Sequence changes in a nanobody designed against a CdiA tRNA nuclease domain

The target is a tRNA nuclease CdiA C-terminal domain-containing protein from Gammaproteobacteria.

Target sequence: MSAFVSGDLGEVRKKLRAAKGGDLSTIGEIEAAKAHKHAGINVHFRKAAGDIGIANTRTSDFWVGGLCGSGTGGKMVEVFTPQTDSVRRIVGTLASKLPQADRFVLVLSYTHLDIQDVAQILPRINHVPGIPRIAQEITVVKNERIIGRLEWGTIGIMGD

Starting nanobody, numbered sequentially along the chain: QVQLQESGGGLVQPGGSLRLSCAASGRTSSTSTVSWFRQAPGKEREFVAVASWSNGSTFYADSVQGRFTVSRDDAKNTVYLQMNSLKPEDTAVYYCAIFLLTSDGILKLYWGQGTQVTVSS

A model of the two together, with the target as the first chain:
């Protein structure tokens, strides 16, 4: 099954220039997009909130699972590409993003970490009482491939 | 399908100790990560501890650091939470959680039913 990477032309061109210039955050977003496409998942790059006049709000322009060309029906995902092997620091960064996103892509290509090392992150970022948002999902990407997806489970569901 | 059963809860006096167990039947955990949470009446669920045996990492909430220890018995596929120097504030239902790989390649966090711990004179 084919999947597509699509987006606003100006936004896509901006990302390609930034990646050519060595911006790691953008390189990681492109890698995440390639990994999702390889897994049969559409990716759409939207204009950021600041580009449409919403000041002081950071939103993700990375949308997954929607219609090709528009991203309609997709979900907003925040992409993070750490250079550290410190799980504690990765937890801190993802937790700081939780007020604006509950779905994440973690690109591990610039670390020595693998899925086993990062599984603990999901329970750790969901530990703060009083925050109205629970992180639902972390998709883990390494070397242009999705290597796993961590999902927050439903409390109290048992199979007996 | 996986069944998680917590046990070892009960009534204990302040300063006492309990060891909680979490046993998984059926499938084994798909990661080396186990977490513990607790929930007191009228409060939101609170993180207690997480252990990952892939890199020897453990992490504890500040409120339990130095008093609680997570361990595992691989032969029994059982994880333990040793709770020492218990305080009335530790009163809660305690839950364990593990990651299991579903057929579509997702590591989903699965929770047990919980075991009641009551610390009271």
């Amino acid at each position: 099954m084919s999947a597509f990477v699509s987006g606003d032309l100006g936004e896509v061109r901006k990302k390609l220039r930034a990646a050519k210039g060595g911006d790691l955050s953008t390189i990681g977003e492109i890698e995440a997009a390639k990994a999702h496409k390889h897994a049969g998942i559409n990716v759409h790059f939207r204009k950021a909130a600041g580009d449409i006049g919403i000041a002081n709000t950071r939103t993700s322009d990375f949308w997954v699972g929607g219609l090709c060309g528009s991203g309609t029906g997709g979900k907003m995902v925040e992409v993070f590409t750490p250079q550290t092997d410190s799980v504690r620091r990765i937890v801190g960064t993802l937790a700081s993003k939780l007020p604006q996103a509950d779905r994440f892509v973690l690109v591990l290509s610039y670390t020595h970490l693998d899925i086993q090392d990062v599984a603990q992150i999901l329970p750790r970022i969901n530990h703060v009482p009083g925050i109205p948002r629970i992180a639902q999902e972390i998709t883990v990407v390494k070397n242009e491939r999705i290597i796993g997806r961590l999902e927050w489970g439903t409390i109290g569901i048992m199979g007996d | 399908q996986v069944q998680l059963q917590e046990s070892g809860g009960g009534l204990v006096q302040p300063g006492g100790s309990l060891r909680l167990s979490c046993a998984a039947s059926g499938r084994t955990s798909s990661t080396s990560t186990v977490s513990w949470f607790r929930q007191a009446p009228g409060k939101e669920r609170e993180f207690v501890a997480v252990a990952s045996w892939s890199n020897g990492s453990t992490f504890y909430a500040d409120s339990v650091q130095g008093r609680f220890t997570v361990s595992r018995d691989d032969a029994k596929n059982t994880v333990y939470l040793q709770m020492n120097s218990l305080k009335p504030e530790d009163t809660a239902v305690y839950y364990c959680a593990i990651f299991l790989l579903t057929s579509d390649g997702i590591l989903k966090l699965y929770w047990g039913q919980g075991t009641q711990v009551t610390v009271s004179s």

All structures and outcomes described here are computed predictions, not verified by measurement.

Consider first T33I, which is predicted to hurt binding. The binder's Thr33, in CDR1, rests against Ala119 and Gln120 on a target helix. With isoleucine, no reliable complex is modelled, perhaps because the longer side chain crowds the helix.

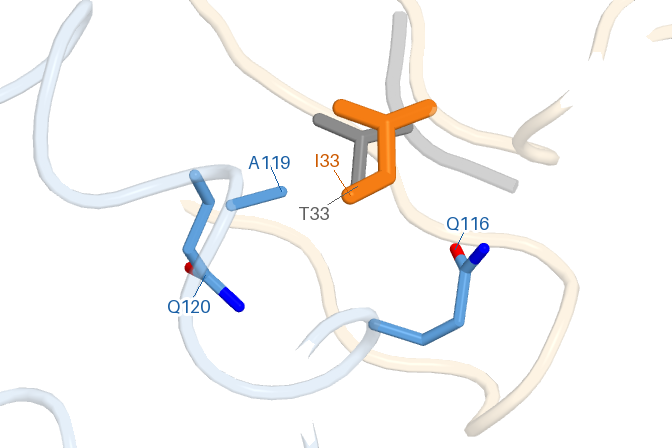
T33I near target Gln116, Ala119 and Gln120, with the old side chain gray, the new one orange and target residues blue. Here and below, any dashes link polar atoms that lie close in one sampled model; the text goes by what most predictions agree on, which may be fewer bonds.

The reading on S32G, T33I, S54D and F99K together is a large predicted loss in affinity. In the starting binder, Ser32 and Ser54 hydrogen-bond to target Gln116, while Phe99 in CDR3 covers target Ala119, Leu122, Pro123 and Leu150. The variant has no dependable placement. Lysine seems ill suited to that nonpolar patch, but its effect is not isolated.

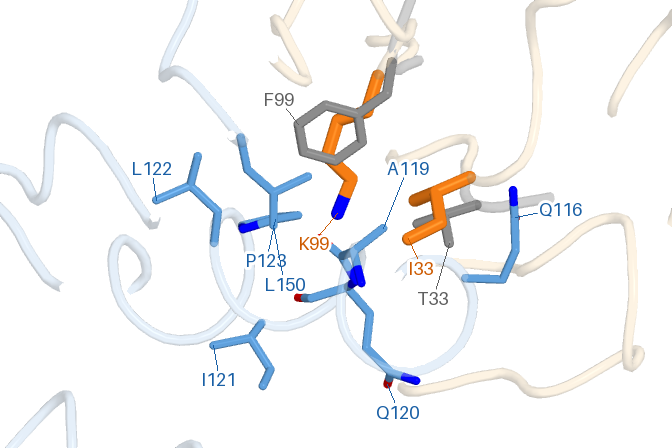
F99K and T33I overlaid on the earlier pose, near target Ala119, Gln120, Pro123 and Leu150.

Once T31I, S32N, N55S and G105L are introduced, the modelled interaction weakens sharply. The binder's Thr31 and Ser32 originally meet target Ala119 and Gln116, while its Asn55 and Gly105 only graze the target. The new complex is too uncertain to implicate any one change.

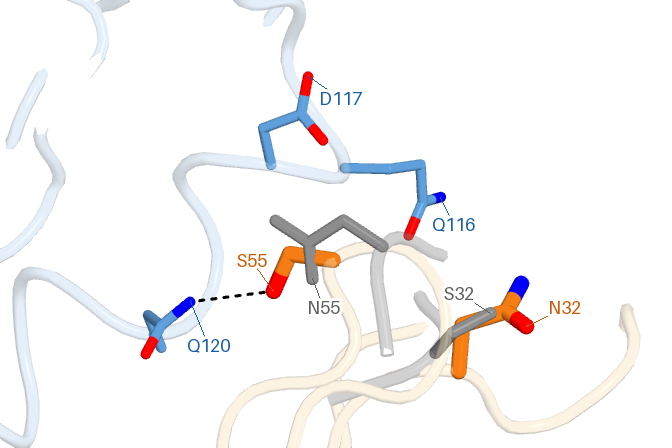
N55S and S32N near target Gln116, Asp117 and Gln120.

For S30D, N55S, F59L and G105S, the predicted result is a major setback. Of the replaced residues, only Phe59 in CDR2 makes substantial contact, lying against target Arg124. Losing an aromatic face beside arginine may matter, though the variant yields no trustworthy structure to check.

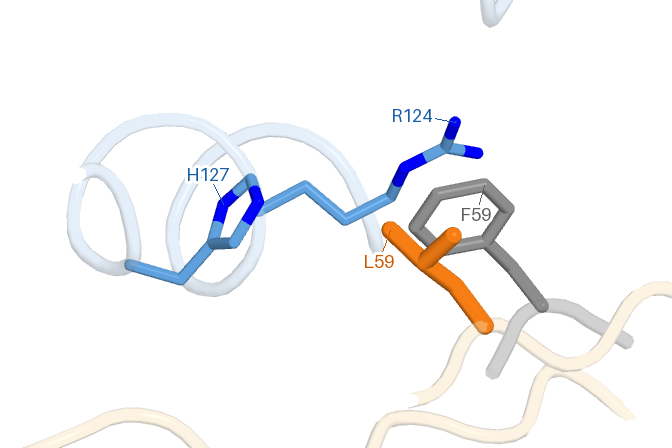
F59L near target Arg124 and His127.

Following T31R, S32G, G105A and I106F, the binder is expected to bind much less tightly. These changes affect both CDR1 at the target helix and CDR3 at a target strand, where the binder's Ile106 lies across Arg149 and Glu151. No clear binding mode emerges, leaving the cause unresolved.

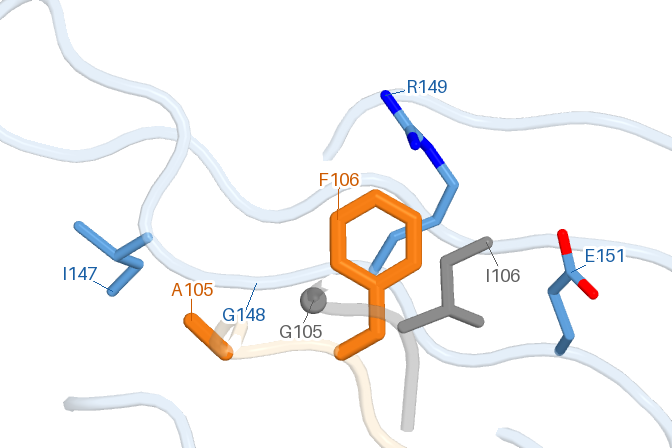
I106F and G105A overlaid on the earlier pose, near target Ile147, Arg149 and Glu151.

The call for S30T, S57G, F99K and L107V is that predicted binding is far down. The binder's Leu107 ordinarily contacts target Ile115 and Leu150, and pairs its backbone with target Arg149 and Glu151. Altering it alongside Phe99 plausibly undermines the hydrophobic center of the interface, although the variant cannot be placed with confidence.

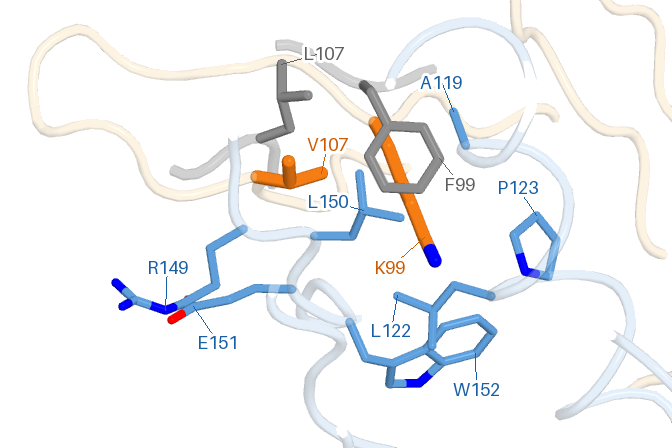
F99K and L107V overlaid on the earlier pose, near target Leu122, Pro123 and Leu150.

Consider next S52G with F59M, a pair predicted to hurt binding considerably. In CDR2, Ser52 brushes target Gln116 and Gln120, and Phe59 meets target Arg124. The variant's position is uncertain. Glycine may loosen the loop, and methionine again removes the aromatic ring.

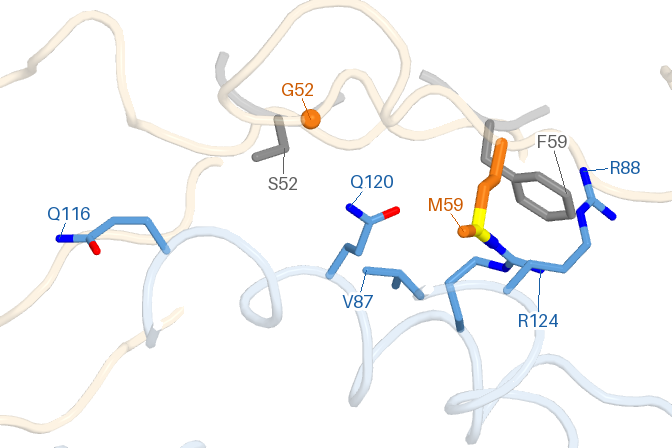
F59M and S52G near target Gln116, Gln120 and Arg124.

The reading on F59Y is no real difference in predicted affinity. Tyrosine lies against target Arg124 as phenylalanine does, suggesting that the ring suffices and the hydroxyl adds little. The binder's Trp111 loses a hydrogen bond to target Gly153 at no evident cost. The starting sequence remains the best design so far.

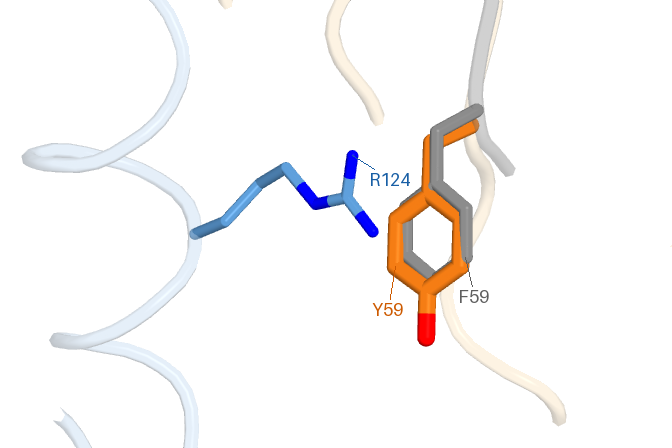
F59Y beside target Arg124.

Once S32D and S52N are introduced, the modelled interaction strengthens markedly. The binder's Asp32 keeps the backbone hydrogen bond to target Gln116. Its Asn52, with a longer reach than serine, bonds to that residue's backbone, while its Ser54 ceases to. In the framework, Phe37 and Arg45 engage target His127 in place of Phe47, and Trp111 loses its bond to target Gly153. Neither change can be credited alone, and both are carried forward.

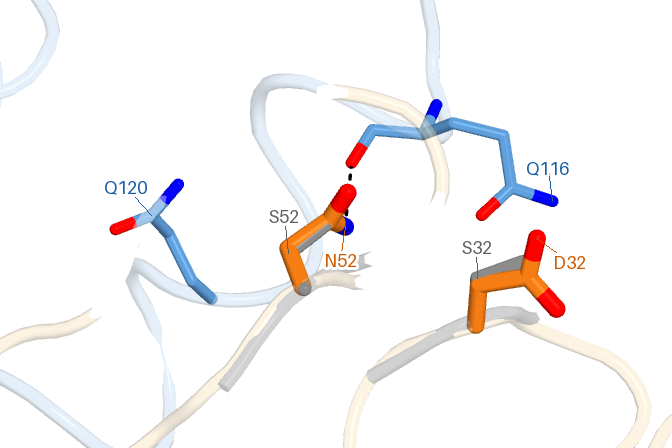
S52N and S32D near target Gln116 and Gln120.

For S30A, D32K, I106V and Y110F, the predicted result is a substantial setback. Locally, little is lost: the binder's Ala30 and Lys32 bond to target Gln116 through their backbones, Val106 keeps isoleucine's partners, and Phe110 skims the target's C-terminal loop. Elsewhere, the binder's Ser35 leaves target Pro123, its Phe37 leaves target His127, and its Arg45 loses the bond to His127. A less favorable seating of the framework may be responsible.

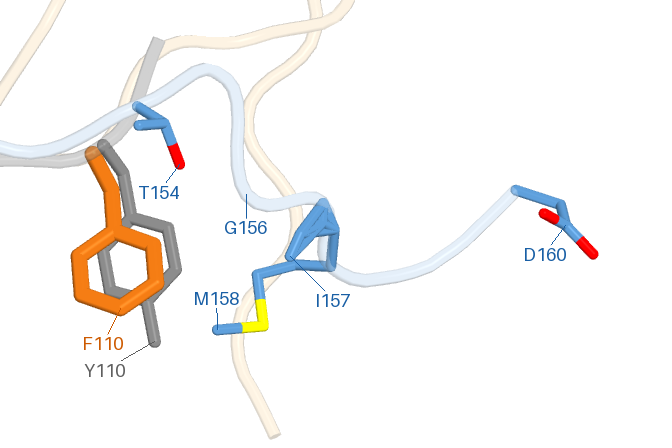
Y110F near target Thr154, Ile157 and Met158.

Following L107S, the binder is expected to bind far less tightly than the best design so far. No convincing complex forms in the model. Serine is probably too short to replace leucine against target Ile115 and Leu150, which may also unsettle the neighboring backbone pairing.

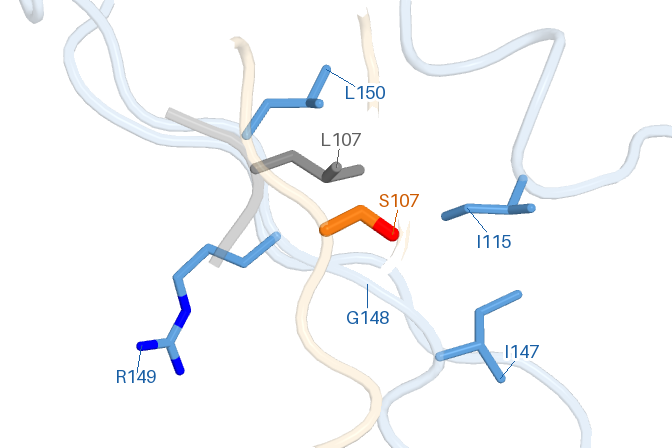
L107S near target Ile115, Arg149 and Leu150.

The call for F99M with Y110R is that predicted binding is steeply down. The binder's Arg110 forms a salt bridge with target Asp160, where tyrosine had no steady partner. Its Met99, however, retains only target Leu150, giving up Ala119, Leu122 and Pro123, and its Arg45 loses the bond to target His127. A peripheral salt bridge apparently cannot offset these losses.

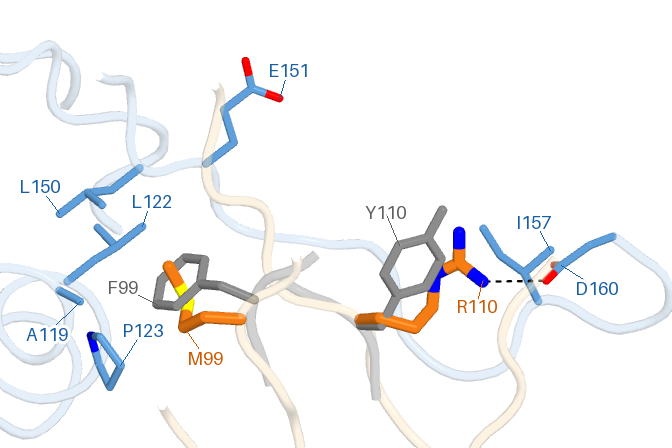
F99M and Y110R near target Pro123, Leu150 and Asp160.

Consider L107K, which is predicted to hurt binding severely. Lysine still touches target Ile115 but loses Leu150 and both backbone pairings, with Arg149 and Glu151. The binder's Thr33 and Ser35 also lose contacts with the target helix. The loss of strand pairing is a likely contributor.

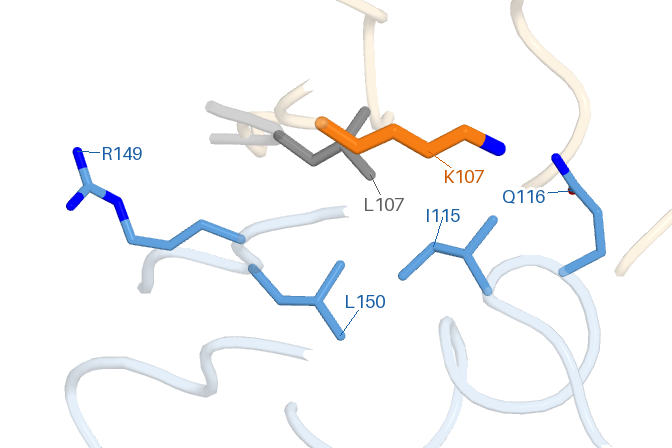
L107K near target Ile115, Arg149 and Leu150.

The reading on G105L is a predicted gain in affinity. In the best design so far, this CDR3 glycine has no steady contact. Leucine leans on target Ile147 and adds a backbone hydrogen bond with target Arg149, apparently reinforcing the strand pairing, while the binder's Thr31 gains contact with target Gln116. The change is kept. Its earlier appearance, among three other changes and in a different background, gave no sign of this benefit.

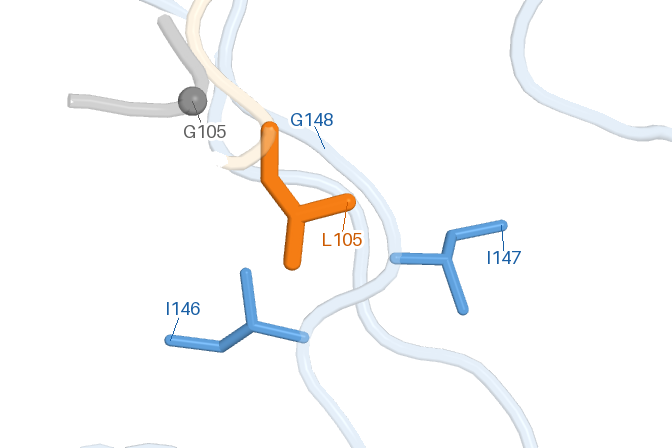
G105L near target Ile146, Ile147 and Gly148.

Once T33V is introduced, the modelled interaction stays about the same. Valine, close to threonine in size, preserves the contacts with target Ala119 and Gln120, and a few new framework contacts bring no clear benefit. Together with T33I, this suggests that size matters more here than the hydroxyl. Threonine is retained.

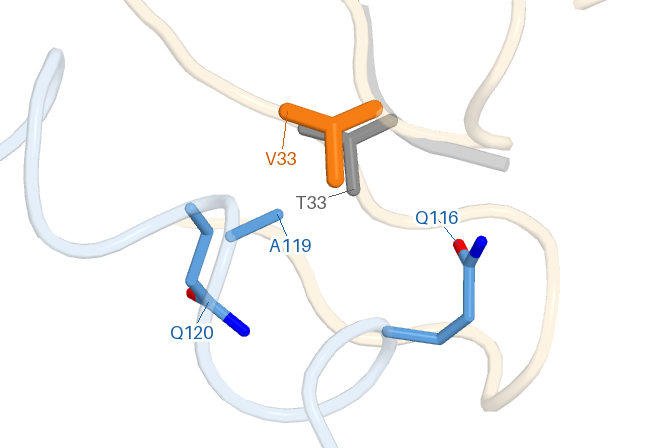
T33V near target Gln116, Ala119 and Gln120.

For F99H, I106W, K108S and L109Y, the predicted result is a severe setback. Beyond Phe99 and Ile106, this variant replaces the binder's Lys108, which touches target Glu151, and Leu109, which pairs with that residue's backbone and contacts target Trp152. So much reshaping of CDR3 may disrupt its fit, but no credible pose is available to show how.

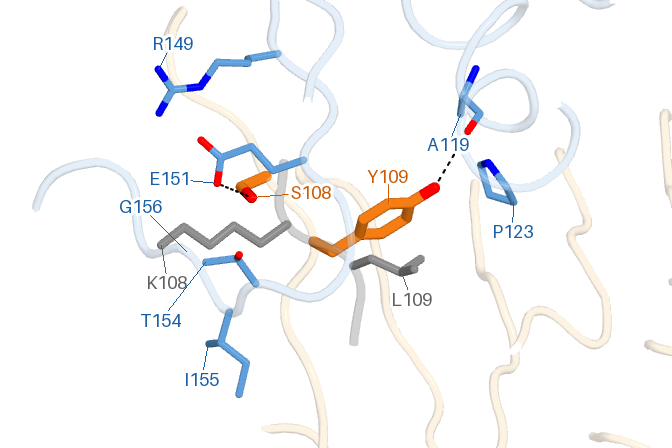
L109Y and K108S near target Glu151, Thr154 and Ile155.

Following S54H, N55R, L107R and Y110L, the binder is expected to bind more tightly. In CDR2, two glancing contacts become substantial: His54 hydrogen-bonds to target Gln116, and Arg55 forms a salt bridge with target Asp117 and bonds to the backbone of target His112. The binder's Leu110 contacts target Ile155, whereas tyrosine touched Ile157. Its Arg107, unlike lysine, preserves leucine's contacts and backbone pairing, so positive charge alone seems not to explain the L107K result. The binder's Thr31 and Asp32 lose their contacts with the helix. The added CDR2 bonds plausibly outweigh this, although no change is isolated, and all four are kept.

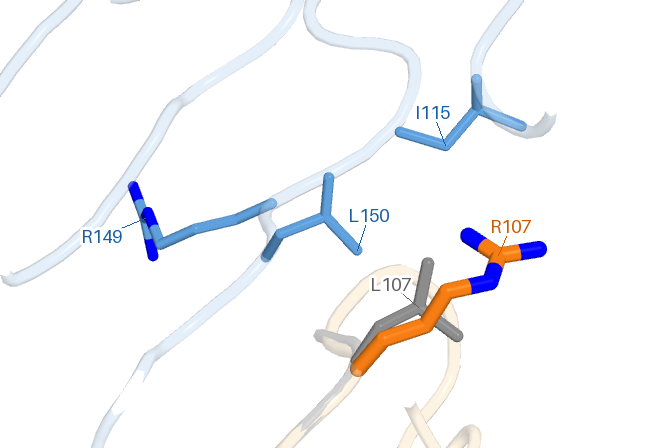
L107R near target Ile115, Arg149 and Leu150.

This last variant is the best overall, with a confidently modelled interface and much stronger predicted binding than the start. It carries S32D, S52N, S54H, N55R, G105L, L107R and Y110L.

Final sequence: QVQLQESGGGLVQPGGSLRLSCAASGRTSSTDTVSWFRQAPGKEREFVAVANWHRGSTFYADSVQGRFTVSRDDAKNTVYLQMNSLKPEDTAVYYCAIFLLTSDLIRKLLWGQGTQVTVSS

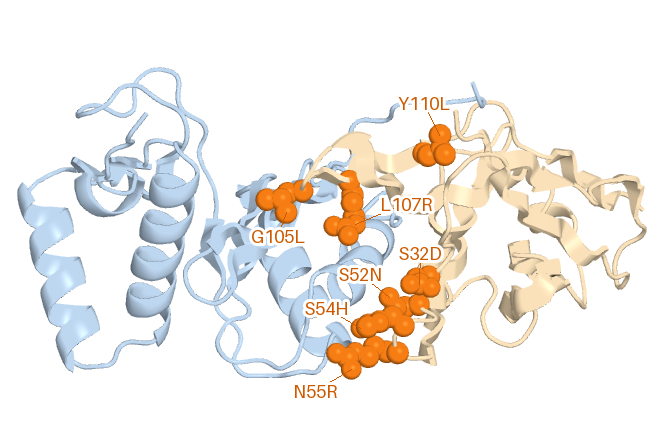
The final complex, with the target pale blue, the binder pale orange and side chains that differ from the start as orange spheres.

The predictions favor a binder that grips both the target's helix and its nearby strand. At the center, they favor Phe99 over the nonpolar surface of target Ala119, Leu122, Pro123 and Leu150. Along the strand, they favor backbone pairing with target Arg149 and Glu151, leucine at binder position 105 against target Ile147, and leucine or, in the final combination, arginine at 107 against target Ile115 and Leu150.

On the helix, the favored binder has a small side chain at 33, hydrogen-bonding residues at 52 and 54 facing target Gln116, arginine at 55 facing target Asp117, and an aromatic ring at 59 beside target Arg124. Its framework residues Phe37 and Arg45 stay against target His127. The predictions disfavor isoleucine at 33, serine or lysine at 107, and trading central packing for a peripheral salt bridge. Every variant replacing Phe99, or removing the ring at 59, also fares poorly in the model, though always in company with other changes.